# Single replacements in a minibinder against a Motilimonas DUF5062 family protein

The target is a DUF5062 family protein from Motilimonas, or possibly one domain of it: MKKVKNEAQLLKKALEIGLKYAAQRGYGQLEKYVTQKDKVEVVYRLLVQDKQITPLPADKEDSQQLKHKLIIWISKMLPADHELLK

The starting design is a 92-residue minibinder: PSLKSIASMSKRDRFRAVKRIMRRRLGGGPYVPTFSELISLLEEEVGEPVSSLSESDKHLVMSALARMMIKALGNPNFIASEEDGYSEDDDQ

Here is the predicted structure of the unmutated complex.
Amino acid sequence: MKKVKNEAQLLKKALEIGLKYAAQRGYGQLEKYVTQKDKVEVVYRLLVQDKQITPLPADKEDSQQLKHKLIIWISKMLPADHELLK
Amino acid sequence: PSLKSIASMSKRDRFRAVKRIMRRRLGGGPYVPTFSELISLLEEEVGEPVSSLSESDKHLVMSALARMMIKALGNPNFIASEEDGYSEDDDQ
Repeated sequence: MKKVKNEAQLLKKALEIGLKYAAQRGYGQLEKYVTQKDKVEVVYRLLVQDKQITPLPADKEDSQQLKHKLIIWISKMLPADHELLK
Repeated sequence: PSLKSIASMSKRDRFRAVKRIMRRRLGGGPYVPTFSELISLLEEEVGEPVSSLSESDKHLVMSALARMMIKALGNPNFIASEEDGYSEDDDQ
């Protein structure tokens, strides 16, 4: 696996952008009512549903792997010169 | 049932009550509702808006709806099933 700098900050950004995406899809402002684990799952499921990321195999869908998929996703979405990617 | 009575239930009973409402209103097929849709269906069922609740009661009701949606996202048959989808949340 490629090393990813600032993983915690990248995950935070992924959830920020991902939850805005969820709100546009009619999932509202659910962030007030769910855990971080739930937020990771919602964003993951929506990105897979919309074919923005490929799904993990069912036997690999643990919390850490889900977080890693979101981190990779946001790393590709951010501009290459973004401070979190340096 | 009223929104206050749903909010006053235990976490498990509140989730079961909401699931029963959604199963009846959404029918028996696989379906993944949006969070907004679940809110609207609940308000329609009880005849009052969630904004009528105190912030703490609203949080309890909205958390049950959010968890329902998350379960359905992971399994489109969840709402239609008669099983409650078993929760390991014994630590309350």

The site is mostly helical, with loops at target Gly26 to Gln29 and Val34 to Thr35. In the starting design, binder Thr34 rests against target Gly26, and binder Phe35, in helix 3, meets target Leu30 and Tyr33. The binder's helix 4 supplies the rest: His59, Met62 and Ser63 gather around target Tyr33, Met69 lies against target Tyr27 and Leu30, Ile70 against target Asp38, Glu41 and Val42, and Leu73 against target Tyr27, Val42 and Arg45.

Every structure and every effect on binding here is computed rather than measured. Each candidate makes one replacement in the parent sequence, meaning the best design up to that point.

## Candidate 1: I79F

The I79F variant is predicted to be a better binder than the starting design and becomes the parent sequence. Neither isoleucine nor phenylalanine keeps a stable hold on the target from this loop position, and binder Ser63 loses its hydrogen bond to the backbone of target Tyr33. The contacts don't explain the gain.

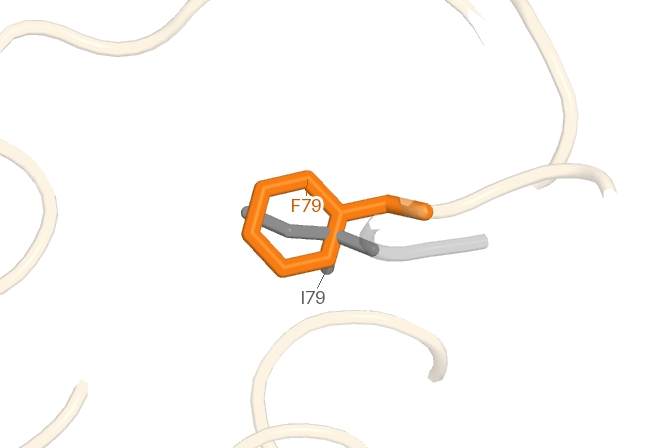
I79F, with the old side chain gray and the new one orange; target residues, blue in the close-ups, are too distant to appear here. These views use one predicted model apiece and draw its polar contacts as dashes; the text follows the consensus of the predictions, so the two can differ.

## Candidate 2: V46I

When V46I is introduced, predicted binding is essentially unchanged, so the parent keeps Val46. The replacement adds a little bulk in helix 3, at a position where neither side chain engages the target.

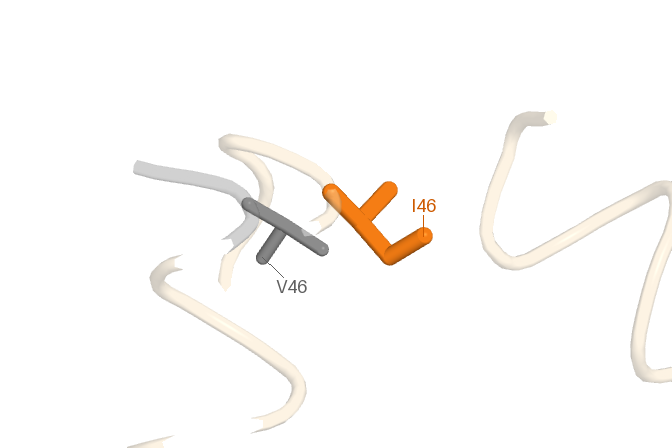
V46I, with no target residue near enough to draw.

## Candidate 3: K58Q

Computationally, the binder carrying K58Q binds comparably to the parent sequence and is not adopted. Lys58, in helix 4, only grazes target Tyr33, and glutamine has no lasting contact. The positive charge appears dispensable.

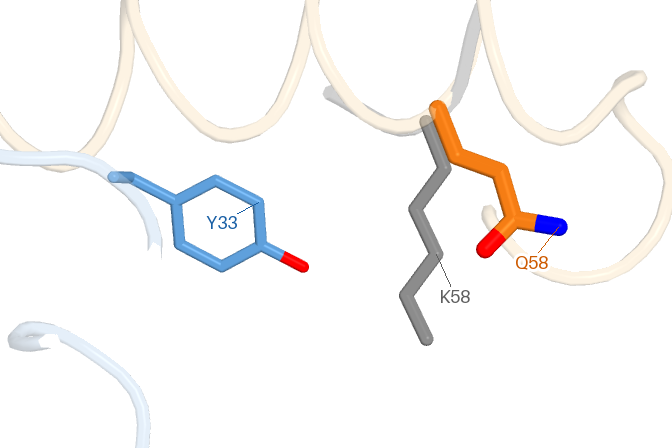
K58Q, shown with target Tyr33.

## Candidate 4: K58F

The K58F variant looks like a far worse binder in the prediction, so Lys58 stays. Where lysine brushed target Tyr33, phenylalanine leaves the complex without a reliable arrangement. Since glutamine is tolerated, the bulky hydrophobic ring is a likelier cause than the lost charge.

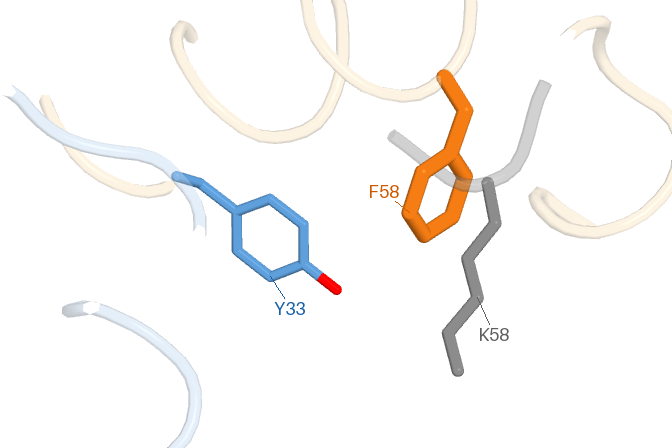
K58F, shown with target Tyr33.

## Candidate 5: L73F

Introducing L73F greatly weakens predicted binding, and the parent keeps Leu73. From helix 4, leucine sits against target Tyr27, Val42 and Arg45. Phenylalanine retains those partners and also reaches target Leu46 and Gln49.

Elsewhere, binder Phe35 loses its backbone hydrogen bond with target Gly26 and trades target Tyr27 and Gln29 for Gly28. Binder His59 and Ser63 gain hydrogen bonds to the backbones of target Lys32 and Tyr33, respectively. The larger ring may push the binder into a poorer fit, despite touching more of the target locally.

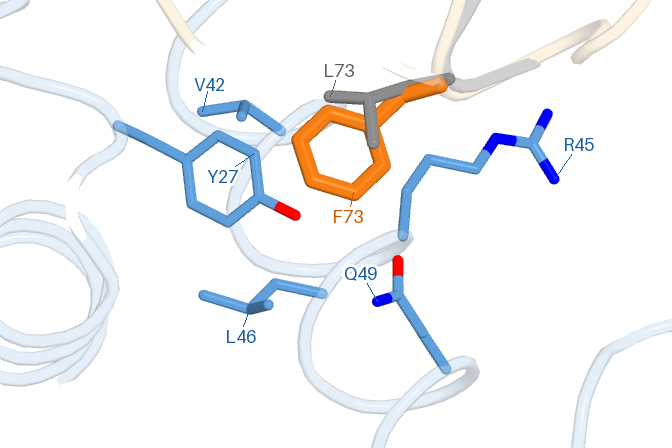
L73F, with target Tyr27, Val42, Arg45, Leu46 and Gln49.

## Candidate 6: I70H

The binder carrying I70H is computed to bind much less favorably than the parent and is dropped. Ile70, in helix 4, nestles against target Asp38, Glu41 and Val42, whereas the histidine variant cannot be placed with confidence. Despite its acidic residues, this patch may suit an aliphatic group that fits against valine and the carbon portions of the acids.

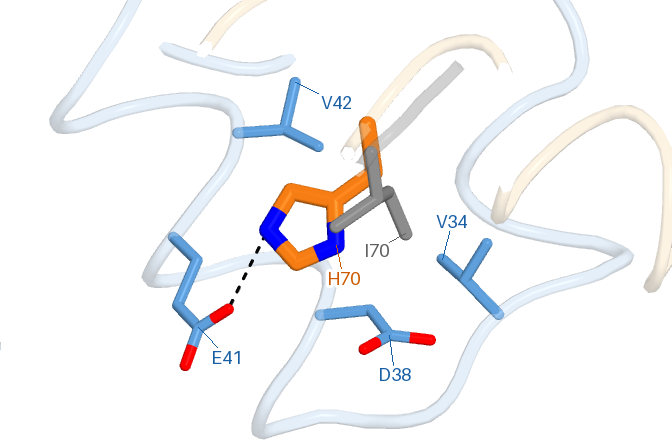
I70H, with target Val34, Asp38, Glu41 and Val42.

## Candidate 7: T34A

As modelled, T34A makes neither a better nor a worse binder, and Thr34 stays. This loop threonine contacts target Gly26 and Tyr27, while alanine keeps only Tyr27. Binder Phe35 and Ser36 lose hydrogen bonds to the backbone of target Gly26, but binder Ile39 picks up target Gln29, which may compensate.

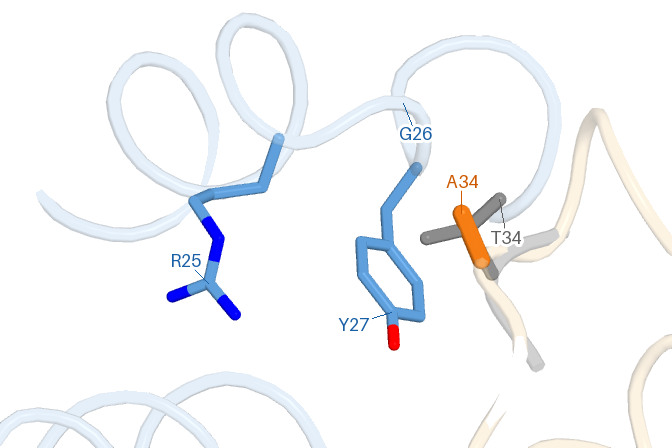
T34A, with target Arg25, Gly26 and Tyr27.

## Candidate 8: F35I

When F35I is introduced, predicted binding is weakened, so the parent is unchanged. Phe35 spreads across target Tyr27, Gln29, Leu30 and Tyr33 and makes a backbone hydrogen bond with target Gly26. Isoleucine keeps only Tyr27 and Leu30.

The neighbors loosen too: binder Thr34 leaves target Tyr27, and binder Ser36 loses its hydrogen bonding to target Gly26. New contacts from binder Ser63 to target Tyr33 and binder Leu73 to target Leu46 don't make up the difference. A shorter, branched side chain probably cannot span this surface as the ring does.

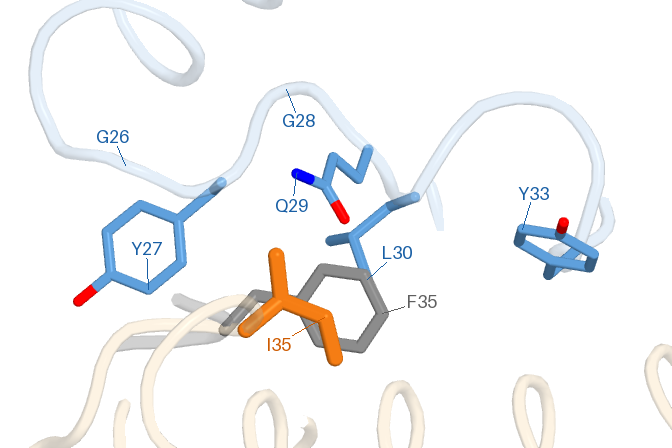
F35I, with target Gly26, Tyr27, Gly28, Gln29, Leu30 and Tyr33.

## Candidate 9: S63E

Computationally, the S63E binder is on a par with the parent, which keeps Ser63. Both residues only skim target Tyr33 from helix 4, so the added charge seems to find no partner. Target Gly26 loses its contact with binder Thr34 and its backbone hydrogen bond with binder Phe35, at no evident cost.

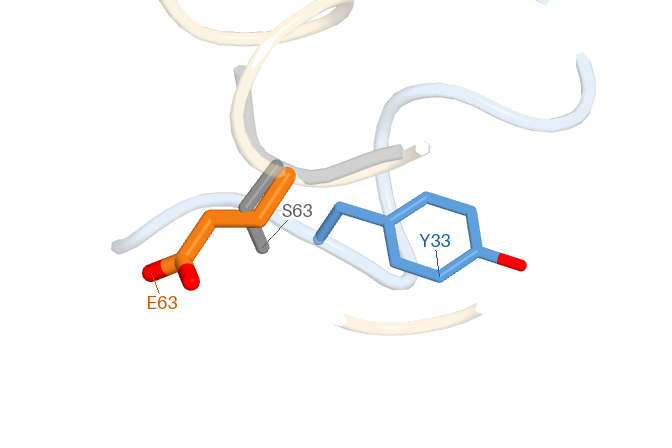
S63E, shown with target Tyr33.

## Candidate 10: L73Y

The L73Y variant is predicted to be a far worse binder and is discarded. Leucine's fit against target Tyr27, Val42 and Arg45 gives way to a complex too uncertain to interpret. Together with L73F, this suggests that the spot accommodates a branched aliphatic side chain much more readily than an aromatic ring.

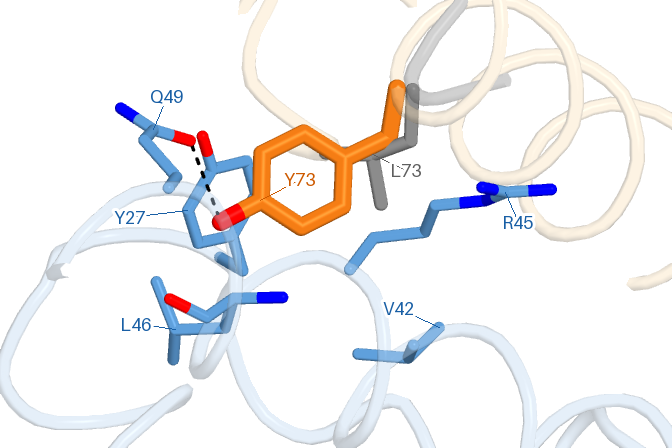
L73Y, with target Tyr27, Val42, Arg45, Leu46 and Gln49.

## Candidate 11: G74A

Introducing G74A improves predicted binding, and the parent sequence becomes G74A/I79F. Gly74, in helix 4, has only a glancing contact with target Arg45, and alanine lightly touches both target Glu41 and Arg45. Alanine favors helices more than glycine does, so the gain may owe as much to a steadier helix as to the methyl group's contacts.

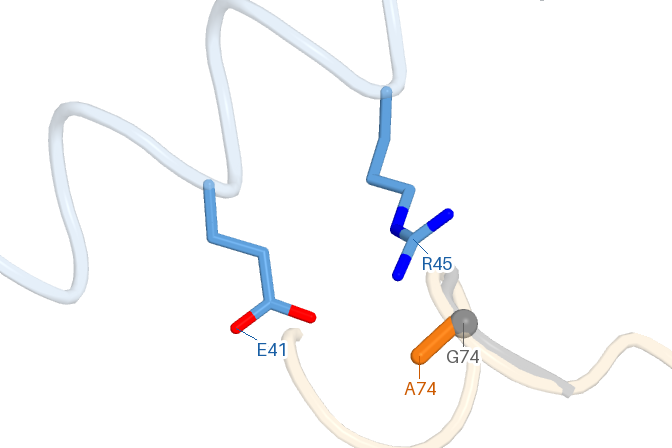
G74A, with target Glu41 and Arg45.

## Candidate 12: P33M

The binder carrying P33M is computed to bind less favorably than the parent, so Pro33 stays. Either loop residue just brushes target Tyr27. Binder Phe35 loses its backbone hydrogen bond with target Gly26, but T34A and S63E lose it without penalty, so that is an incomplete explanation. Proline's rigidity may help shape the loop leading into helix 3.

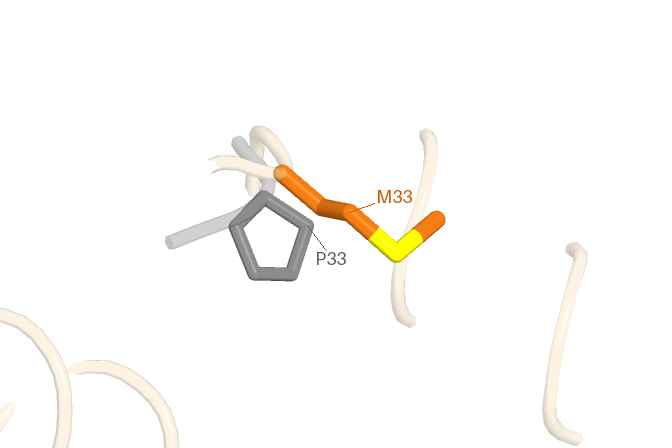
P33M, with no target residue near enough to draw.

## Candidate 13: M69A

The M69A variant looks like a better binder in the prediction, making M69A/G74A/I79F the parent sequence. Met69, in helix 4, contacts target Tyr27 and Leu30, while alanine reaches only Tyr27. Binder Ala66 and Ile70 now meet target Leu30 instead. Target Tyr33 swaps binder Ala66 for Phe35, which lets go of target Gln29. Trimming the long side chain plausibly allows its neighbors to settle more snugly.

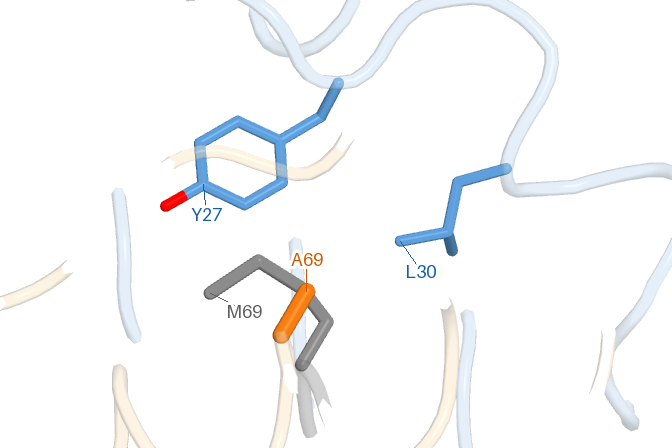
M69A, with target Tyr27 and Leu30.

## Candidate 14: V32I

With V32I in place, predicted binding is about the same, and the parent keeps Val32. This loop valine grazes target Tyr27, and isoleucine adds an equally faint touch on target Gln49. Both seem too peripheral to matter much.

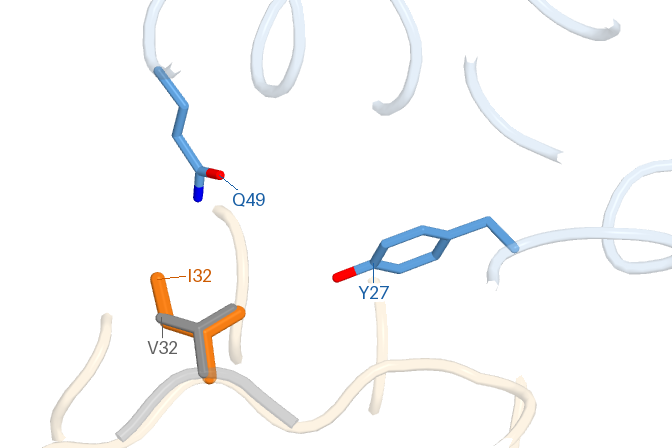
V32I, with target Tyr27 and Gln49.

## Candidate 15: M62Y

Computationally, the M62Y binder performs comparably to the parent and is not carried forward. Methionine and tyrosine both lean on target Tyr33 from helix 4, while binder Leu73 loses target Leu46 in the variant. Pairing aromatic rings here brings no apparent net advantage.

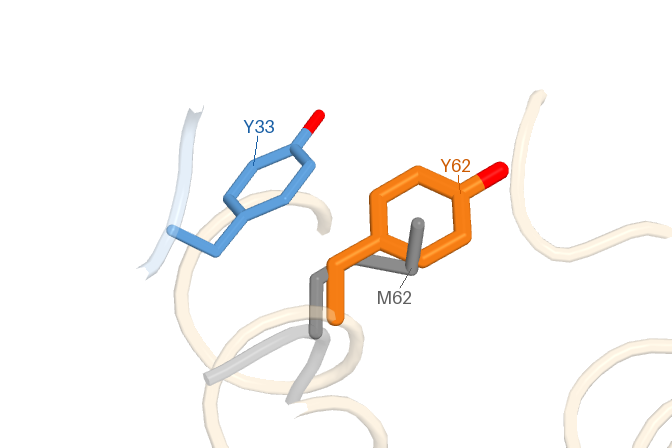
M62Y, shown with target Tyr33.

## Candidate 16: F35G

The F35G variant is predicted to be a worse binder, so Phe35 stays. Glycine preserves the backbone hydrogen bond with target Gly26 but gives up the ring's packing against target Tyr27, Leu30 and Tyr33. Binder Ile70 also loses target Leu30.

Hydrogen bonds appear from the binder's Pro33 backbone to target Tyr27 and from binder Ser36 to target Gln29, which binder Ile39 now touches too. As with F35I, gains elsewhere seem unable to substitute for the ring.

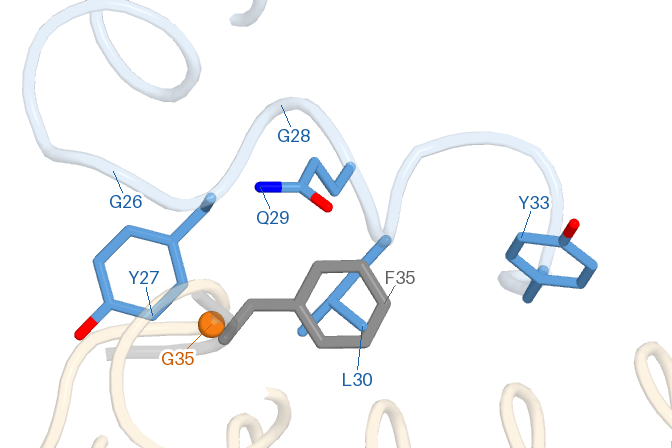
F35G, with target Gly26, Tyr27, Gly28, Gln29, Leu30 and Tyr33.

## Candidate 17: K58E

Introducing K58E leaves predicted binding essentially unchanged, and Lys58 remains. Glutamate, like lysine, makes only marginal contact with target Tyr33. Positive, neutral and negative polar residues all fare alike here, which suggests that being polar and flexible matters more than charge.

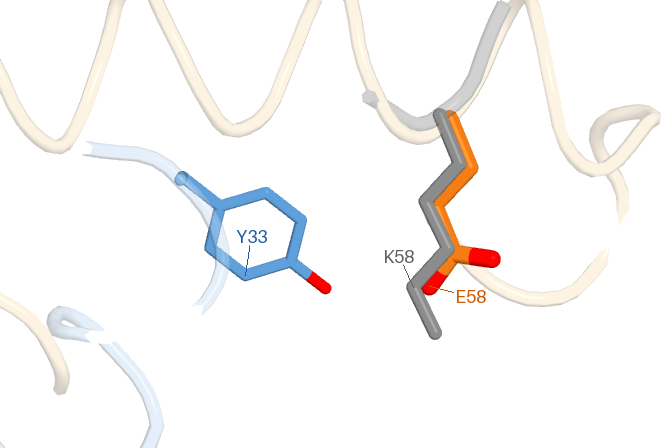
K58E, shown with target Tyr33.

## Candidate 18: P30Q

The binder carrying P30Q is computed to bind about as well as the parent, which keeps Pro30. Neither residue has a persistent target contact from this loop. This proline appears more replaceable than binder Pro33.

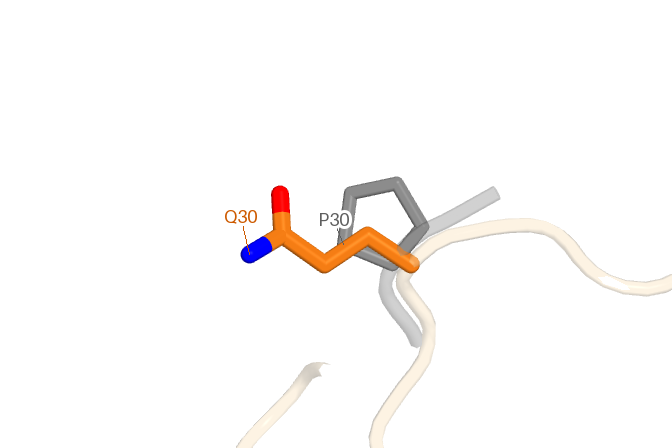
P30Q, with no target residue near enough to draw.

## Candidate 19: F79I

As modelled, F79I gives neither a better nor a worse binder, so Phe79 stays. This reverses the first replacement, and again neither loop residue holds on to the target. The earlier benefit may depend on the surrounding sequence or reflect variation between predictions.

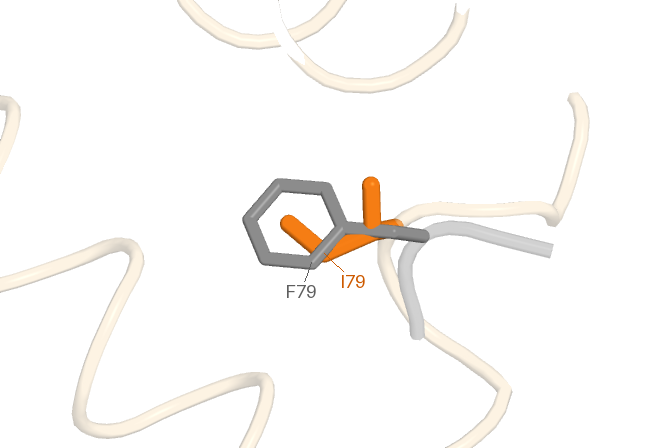
F79I, with no target residue near enough to draw.

## The final design: M69A/G74A/I79F

The best design overall carries M69A/G74A/I79F: PSLKSIASMSKRDRFRAVKRIMRRRLGGGPYVPTFSELISLLEEEVGEPVSSLSESDKHLVMSALARMAIKALANPNFFASEEDGYSEDDDQ

It is predicted to bind far better than the starting design, and its interface is modelled with confidence. Binder Phe35 and Ser36 hydrogen-bond to the backbone of target Gly26, and binder Ser63 to that of target Tyr33. Binder Arg67 forms a salt bridge with target Asp38, binder Ala74 rests on target Arg45, and the binder's terminal Gln92 touches target Thr35.

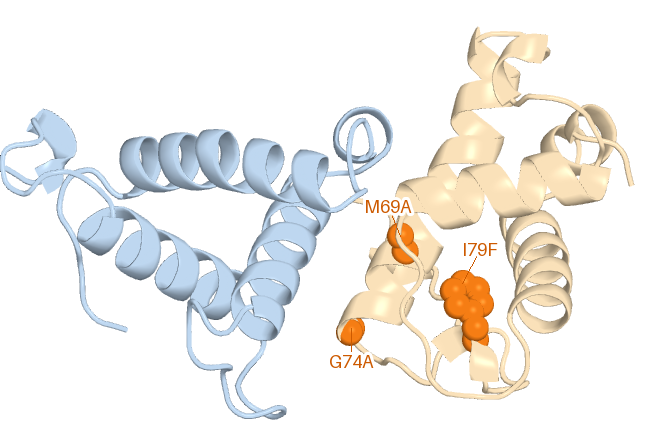
The final complex, with the target pale blue, the binder pale orange and the side chains changed by M69A/G74A/I79F as orange spheres.

## What this target wants from a binder

The predictions favor a hydrophobic interface carried by binder positions 35, 70 and 73. Phenylalanine at 35 spans target Tyr27, Leu30 and Tyr33. Isoleucine at 70 fits against target Leu30, Asp38, Glu41 and Val42, and leucine at 73 against target Tyr27, Val42, Arg45 and Leu46. Beside these anchors, alanine is favored over methionine at 69 and over glycine at 74. The case for phenylalanine at 79 is uncertain.

The replacements tried at binder positions 30, 32, 34, 46, 62 and 63 make little predicted difference, as does the charge at 58. The predictions argue against shrinking binder Phe35 or exchanging Pro33 for methionine, and most strongly against phenylalanine at 58, histidine at 70 or an aromatic ring at 73.